Student: The target is a Campylobacter HicB family antitoxin from a type II toxin-antitoxin system, possibly just one domain of it: MKDLAYYMSLPYEIKVKKLSKEEGGGFGAQMPIFEPFALFFGQGESEAEAIEDLWQAFAAHVEDALKHGDFIPEPTKPLSKNYAIAMKTNIMEQIDKEASRLGISRSALIAVGIQDYIKRNSI

The starting design is a 64-residue minibinder: SLKEEIERIIRRMAENGLPPLYVDMLFERVEKAPPSEYPKVFRQLEAMLEVVEARDRRRRARRQ

Backbone model:
């Protein structure tokens, strides 16, 4: 049976942000996998404190969910699939040149680059 | 009503130091939730209120 210790051991992603004065100040933390249904958060005067507080709130959430038989999402490793895309030759040449310089695959560079763009442009 | 009870819990969380950002998110969640979900939301927020209250007590104790 999956218990509290099981869920506390899983590699949940955590987002931490510095809160503006209007937002409450200090630092806030949350687990994205629970959005938009998240009802628990962490807070603290430092990033570390906010993260620790979040784990305490998560533990309480998990205990309540186990008691009532509620679903608890689990982080999973992404599966890889092959995809075909059309791309301009000069752009692909730039990608291949940079991937070679870094010693990584074309697909690895594309994934990192897009993930970085999404992170910088997230709300 | 149950919605009013949920909103009362959220206000108590605010009184116990839950950041305004998260208070606003909780009110928005309640506004968007279908009424059929209110019993589960109420139960979950009651459990979380205890967490918020305990955190506030620890925070106040450190300032003293």
């Amino acid at each position: 049976m999956k218990d509290l210790a099981y869920y506390m051991s899983l590699p949940y992603e955590i987002k931490v942000k510095k809160l503006s004065k209007e937002e409450g100040g200090g630092f806030g933390a949350q687990m994205p996998i629970f959005e938009p249904f998240a009802l628990f958060f962490g807070q603290g005067e430092s990033e570390a404190e906010a993260i620790e507080d979040l784990w305490q709130a998560f533990a309480a959430h998990v205990e309540d969910a186990l008691k009532h038989g509620d679903f608890i999402p689990e982080p999973t490793k992404p599966l890889s699939k092959n995809y075909a895309i059309a791309m301009k030759t000069n752009i692909m040449e730039q990608i291949d040149k940079e991937a070679s310089r870094l010693g990584i695959s074309r697909s690895a560079l594309i994934a990192v680059g897009i993930q970085d763009y999404i992170k910088r442009n997230s709300i | 009503s149950l919605k009013e009870e949920i909103e009362r819990i959220i206000r108590r969380m605010a009184e116990n130091g839950l950041p305004p950002l998260y208070v606003d998110m909780l009110f928005e969640r309640v506004e968007k939730a279908p009424p059929s979900e209110y019993p589960k939301v109420f139960r979950q927020l009651e459990a979380m209120l205890e967490v918020v209250e305990a955190r506030d007590r620890r925070r106040r104790a450190r300032r003293q």

Where does it sit?

Tutor: Its second and third helices and a loop meet a target surface that includes L39, F40, F41 and Q43, with acidic residues such as E23, D53 and D64 nearby. All structures here are models, and every effect on binding is predicted from them, not measured. Mutations are always in the binder, and the parent is the best design so far.

Student: What does E4R do?

Tutor: E4, in the first helix, has no stable target contact. Predicted binding is essentially unchanged. Arginine finds no partner either, which probably explains why reversing the charge matters little.

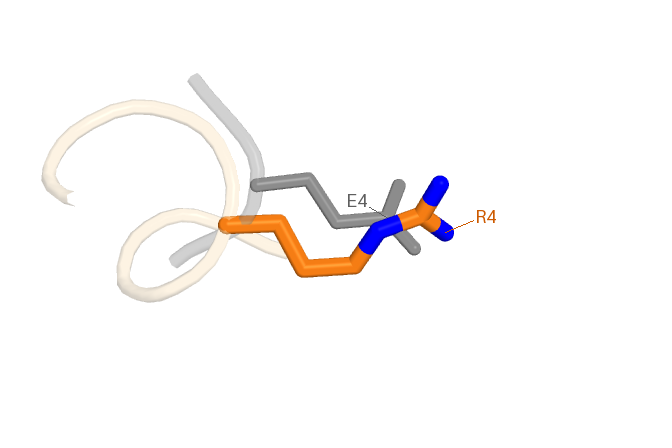
E4R, with no target residue close enough to draw; close-ups show old side chains gray, new ones orange and target residues blue. The close-ups each come from a single predicted structure, whose polar contacts are dashed; some don't hold up in repeat predictions, and the text doesn't count them.

Student: And M25V+R62L?

Tutor: M25, in the second helix, rests against target F41, and R62, in the third, forms a salt bridge with target E49. The pair leaves predicted binding about the same. Valine still reaches that ring while leucine loses the bridge, suggesting the bridge is dispensable.

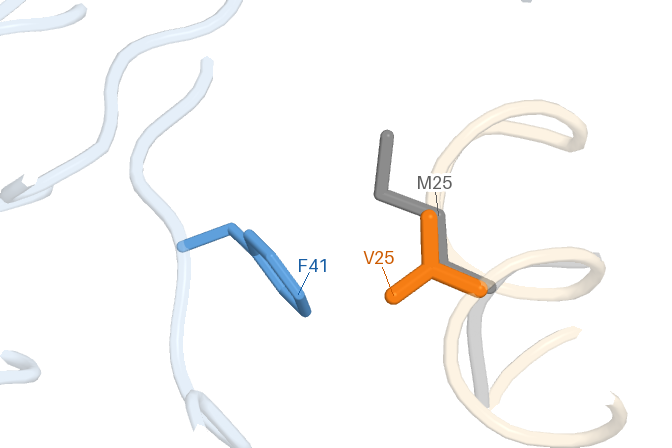
M25V with target F41.

Student: What about V41E?

Tutor: V41, in the third helix, only grazes target L39. There is no real change in predicted binding. Glutamate makes no lasting contact. Binder Q44 and L45 leave target L39 while binder R29 moves onto it, perhaps compensating.

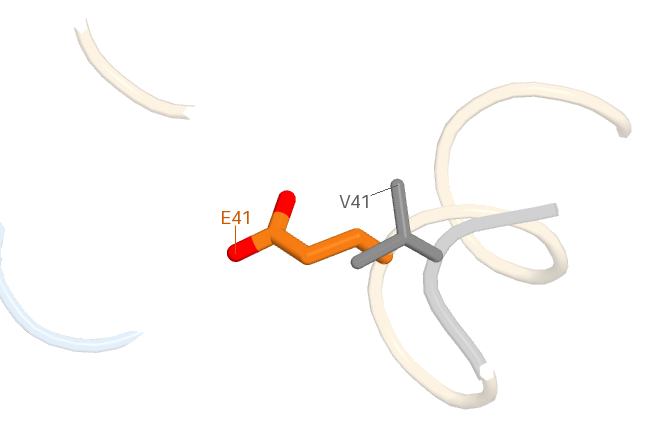
V41E, with no target residue close enough to draw.

Student: How does R59S fare?

Tutor: R59, late in the third helix, brushes target Q43. Predicted binding stays level. Serine loses that touch, which apparently contributes little.

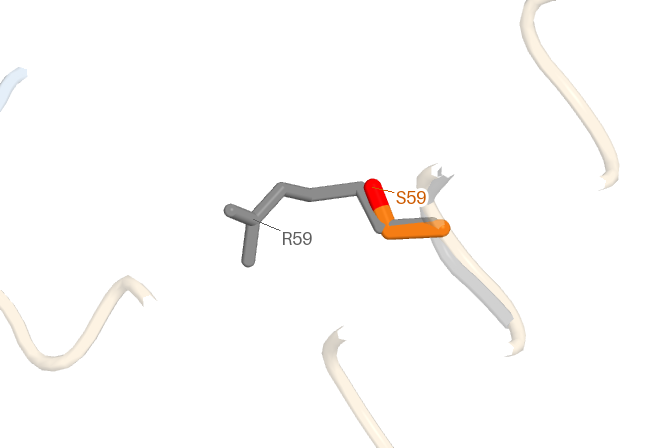
R59S in overlay, with no target residue close enough to draw.

Student: What happens with L45Q+R55L?

Tutor: Both lie in the third helix. L45 packs against target L39. R55 hydrogen-bonds to target Q43 and the F41 backbone, and forms a salt bridge with target D53. Predicted binding is greatly reduced, and no reliable pose emerges. A polar group against a hydrophobic patch could be costly, as could leucine among polar partners, but the effects cannot be separated.

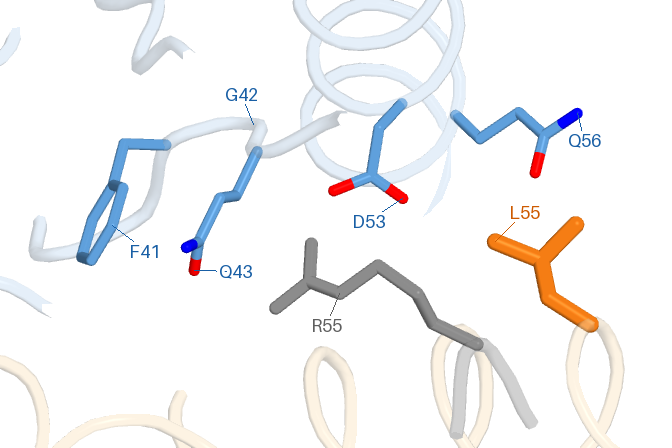
R55L with target F41, G42, Q43, D53 and Q56.

Student: And L21E+Y22W?

Tutor: Near the start of the second helix, L21 lies against target E23, and their backbones hydrogen-bond. Y22 covers target G28 and F41 and bonds to the target's A29 backbone. This mutant has sharply reduced predicted binding and no trustworthy pose. Glutamate may repel target E23, or tryptophan may be too large for the space.

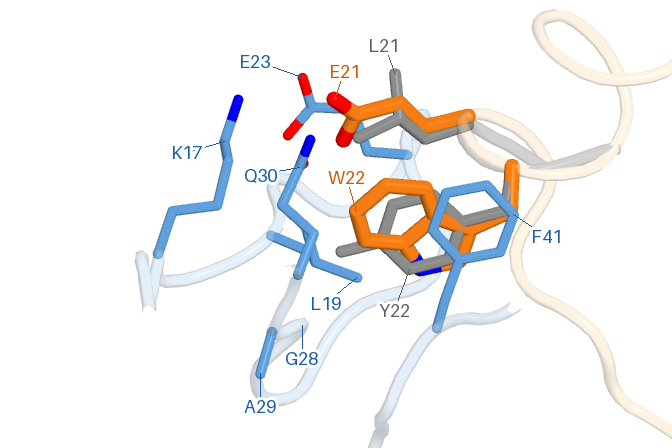
Y22W+L21E in overlay, with target K17, L19, E23, G28, A29, Q30 and F41.

Student: What does P19A do?

Tutor: P19, in the loop before the second helix, touches target L19 and Q43. Predicted binding is improved, so this mutant becomes the parent. Alanine's backbone hydrogen-bonds to target Q43, and binder Y22 now reaches that glutamine too. Alanine has a backbone NH that proline lacks, a plausible source of the gain.

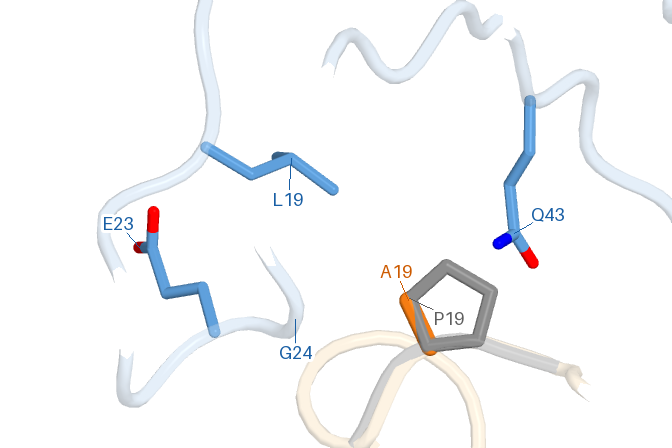
P19A in overlay, with target L19, E23, G24 and Q43.

Student: What about E28D+V41L?

Tutor: E28, in the second helix, has no regular target partner, and V41 just skims target L39. Together they give improved predicted binding, and both carry forward. Aspartate stays out of contact, leucine packs against target L39, and binder K40 gains a salt bridge with target D70. Fuller hydrophobic contact may help, though neither mutation is tested alone.

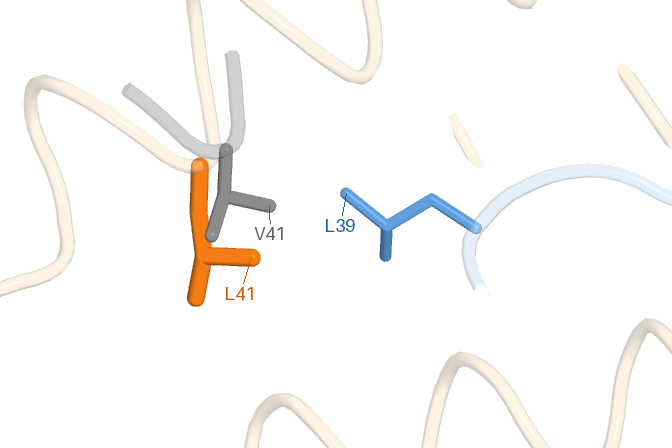
V41L with target L39.

Student: How does L26Y+R55I fare?

Tutor: L26, in the second helix, lies across target L39 and F41, while R55 engages target Q43 and D53. Predicted binding is reduced. Tyrosine keeps the packing and bonds to the target's L39 backbone. Isoleucine touches target D53 and Q56, and binder R59 takes over the salt bridge. However, binder Y22 loses target G28 and Q43, so the larger side chain at 26 may be displacing it. Either mutation could be responsible.

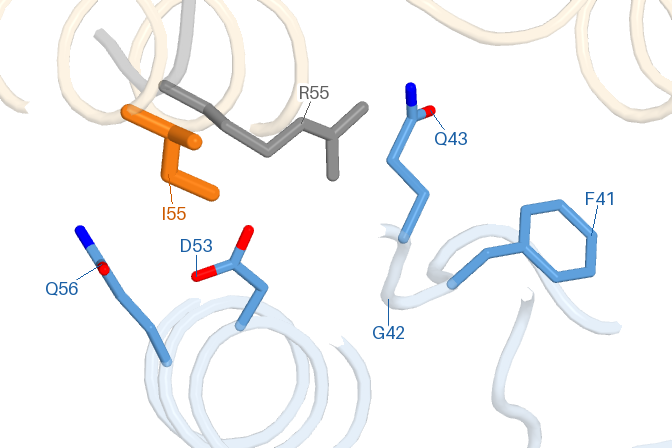
R55I with target F41, G42, Q43, D53 and Q56.

Student: And M48Y?

Tutor: M48, midway along the third helix, sits among target L39, F40, A60 and H61. The mutant shows improved predicted binding and is the new parent. Tyrosine packs against target F40, F41 and A57 and hydrogen-bonds to the F41 backbone. It seems to suit a site offering both aromatic neighbors and a backbone partner for its hydroxyl.

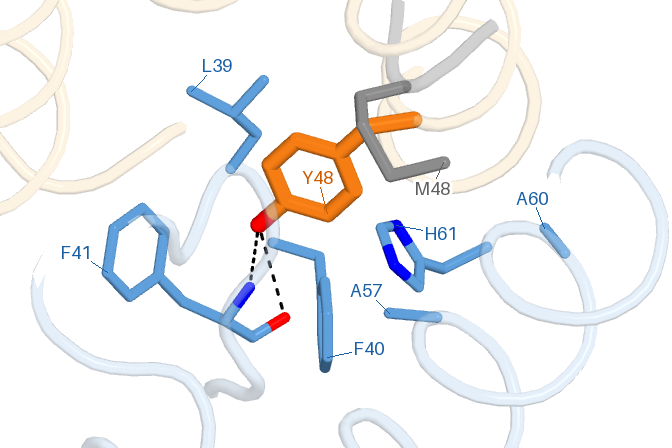
M48Y with target L39, F40, F41, A57, A60 and H61.

Student: What happens with Q44D+R55G?

Tutor: Q44, in the third helix, leans on target L39. R55 touches target Q43 and pairs with target D53. Predicted binding hardly changes. Aspartate lands near the like charges of target D64 and D70, and glycine loses the arginine's contacts. New bonds from binder R29 and K40 to the target backbone may offset this, but R55 looks inessential in this parent.

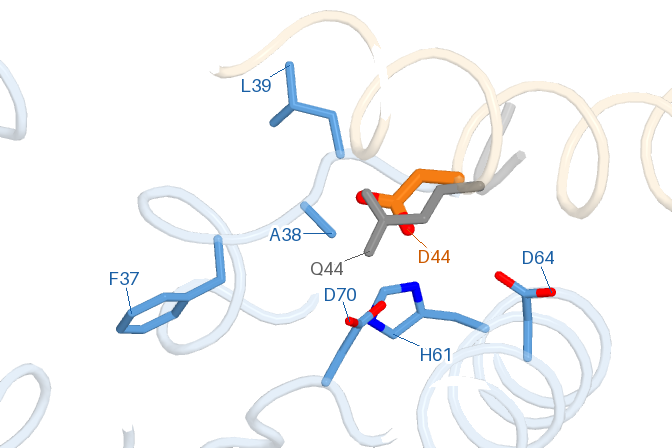
Q44D with target F37, A38, L39, H61, D64 and D70.

Student: What about L18I+R55T?

Tutor: L18, in the loop, makes glancing contact with target Q43, and R55 has its salt bridge to target D53. The result is essentially unchanged predicted binding. Isoleucine is just as peripheral, and threonine hydrogen-bonds to target D53. Position 55 appears tolerant, so lost arginine alone is a weak explanation for the earlier declines.

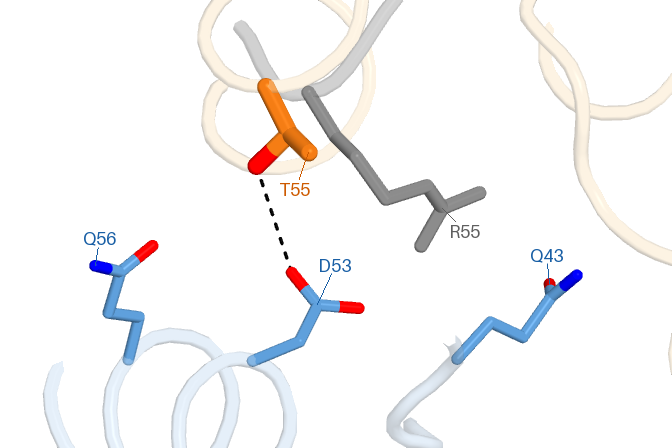
R55T with target Q43, D53 and Q56.

Student: And L26V+R29A?

Tutor: L26 contacts target L39 and F41, while R29, a turn further along, skims target P36, F37 and L39. Predicted binding holds steady. Valine keeps both of leucine's partners and alanine settles against target F37, so smaller hydrophobic side chains seem sufficient.

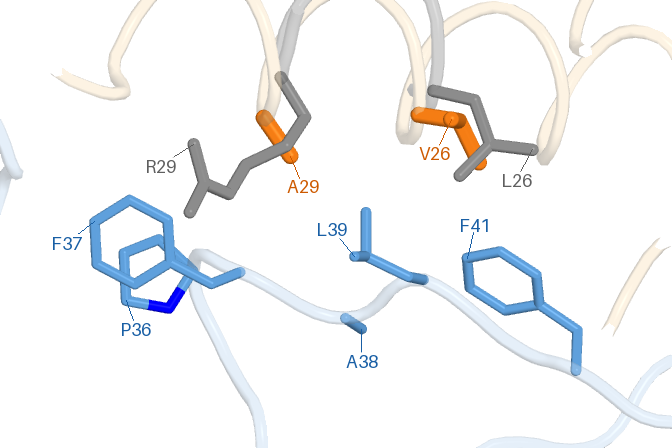
R29A+L26V with target P36, F37, A38, L39 and F41.

Student: What does Y48K do?

Tutor: Y48 packs against target F40, F41 and A57, with its bond to the F41 backbone. With lysine, predicted binding is reduced. It touches target L39 and F40 and hydrogen-bonds to target H61, but gives up target F41 and A57. A flexible, charged chain is probably a poor substitute for a ring in this largely hydrophobic spot.

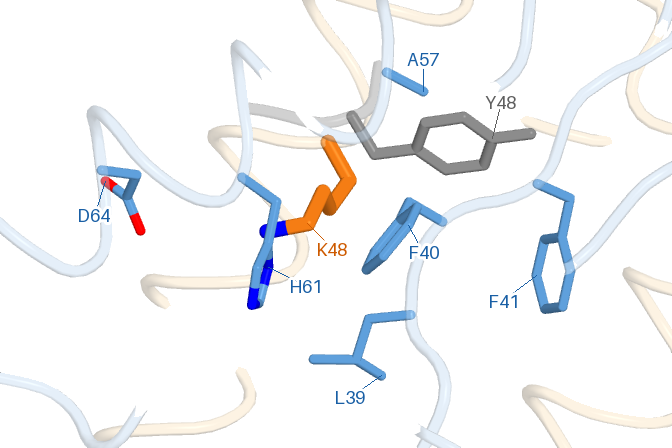
Y48K with target L39, F40, F41, A57, H61 and D64.

Student: How does L21F+A47W fare?

Tutor: L21 has its packing and backbone bond with target E23. A47, in the third helix, lightly touches target A60 and D64. Predicted binding is strongly reduced. Phenylalanine keeps the backbone bond and adds target K17 and L19, while tryptophan hydrogen-bonds to target D64. These contacts do not explain the decline, though the added bulk could strain the fit at either position.

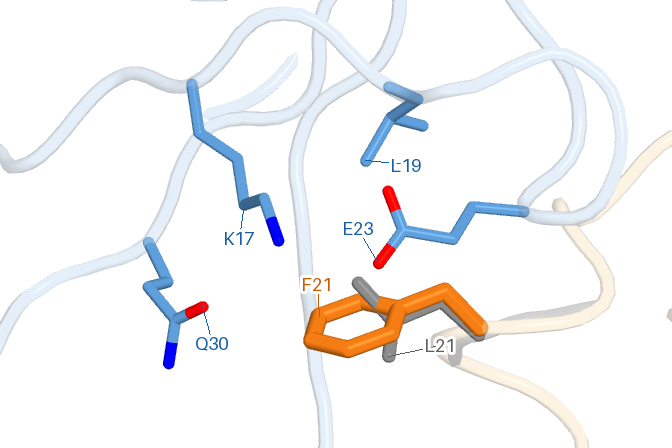
L21F with target K17, L19, E23 and Q30.

Student: What about Y22F?

Tutor: Y22 rests on target G28, Q30 and F41, and bonds to the target's A29 backbone. Removing its hydroxyl leaves predicted binding practically unchanged. Phenylalanine keeps the packing without the bond, suggesting that the ring does the useful work.

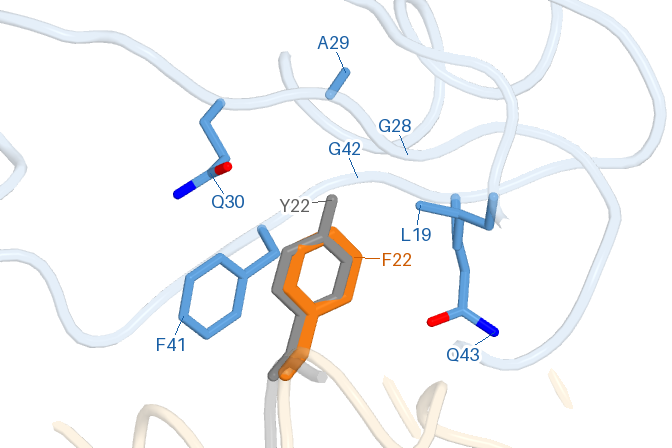
Y22F with target L19, G28, A29, Q30, F41, G42 and Q43.

Student: And P20V?

Tutor: P20 opens the second helix against target E23 and G24. Predicted binding is about the same. Valine exchanges that packing for a backbone hydrogen bond with target E23, apparently an even trade.

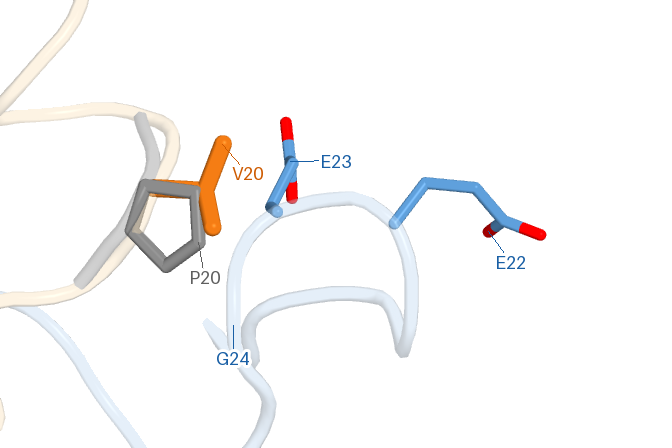
P20V with target E22, E23 and G24.

Student: What happens with L41V+R43H?

Tutor: L41 packs against target L39. R43, also in the third helix, forms salt bridges with target D64 and D70 and hydrogen-bonds to target H68. Predicted binding is improved, and both mutations are kept. Valine retains target L39. Histidine hydrogen-bonds to target D64 and packs against it and target H68, while binder Q44 and A47 gain target H61 and D64, respectively. The shorter side chains may let the helix settle closer, though neither earns separate credit. Leucine at 41 is evidently not required.

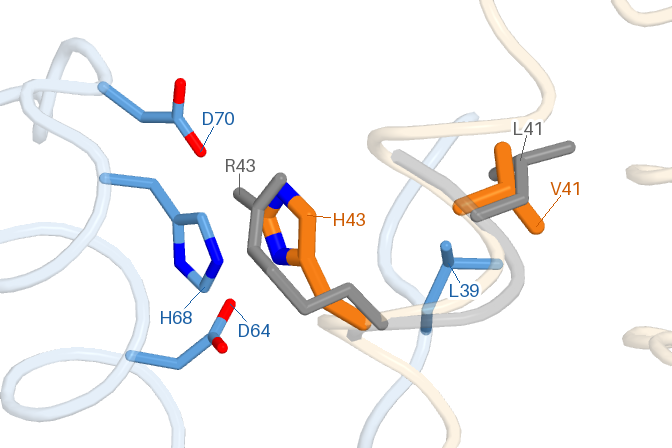
R43H+L41V with target L39, D64, H68 and D70.

Student: Which design is best overall?

Tutor: That last mutant, which carries P19A+E28D+R43H+M48Y, with valine restored at 41. Its predicted binding is greatly improved over the start, and its interface is modelled with confidence.

Its sequence is: SLKEEIERIIRRMAENGLAPLYVDMLFDRVEKAPPSEYPKVFHQLEAYLEVVEARDRRRRARRQ

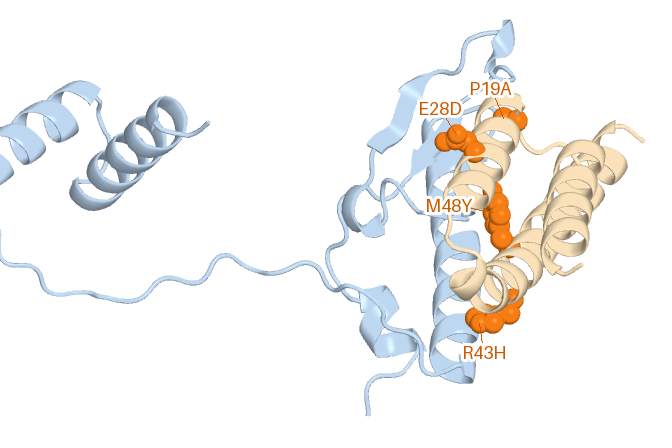
The final complex, with the target pale blue, the binder pale orange and side chains that differ from the start as orange spheres.

Student: So what does this target want from a binder?

Tutor: The predictions favor hydrophobic cover for target L39, F40 and F41, supplied by binder positions 22, 25, 26, 41, 45 and 48. Tyrosine is the best residue tried at 48, tyrosine or phenylalanine serves at 22, and modest aliphatic side chains suffice at 25, 26 and 41. They also favor alanine at 19, its backbone bonding to target Q43, and histidine at 43, beside target D64 and H68, though that is tested only with valine at 41. The salt bridges from binder 55 and 62 appear optional.

The clearest thing to avoid is lysine at 48. The predictions also disfavor L45Q+R55L, L21E+Y22W, L26Y+R55I and L21F+A47W. Those are warnings about pairs, but they suggest keeping 45 hydrophobic and being wary of negative charge at 21 or extra bulk at 21, 22, 26 and 47.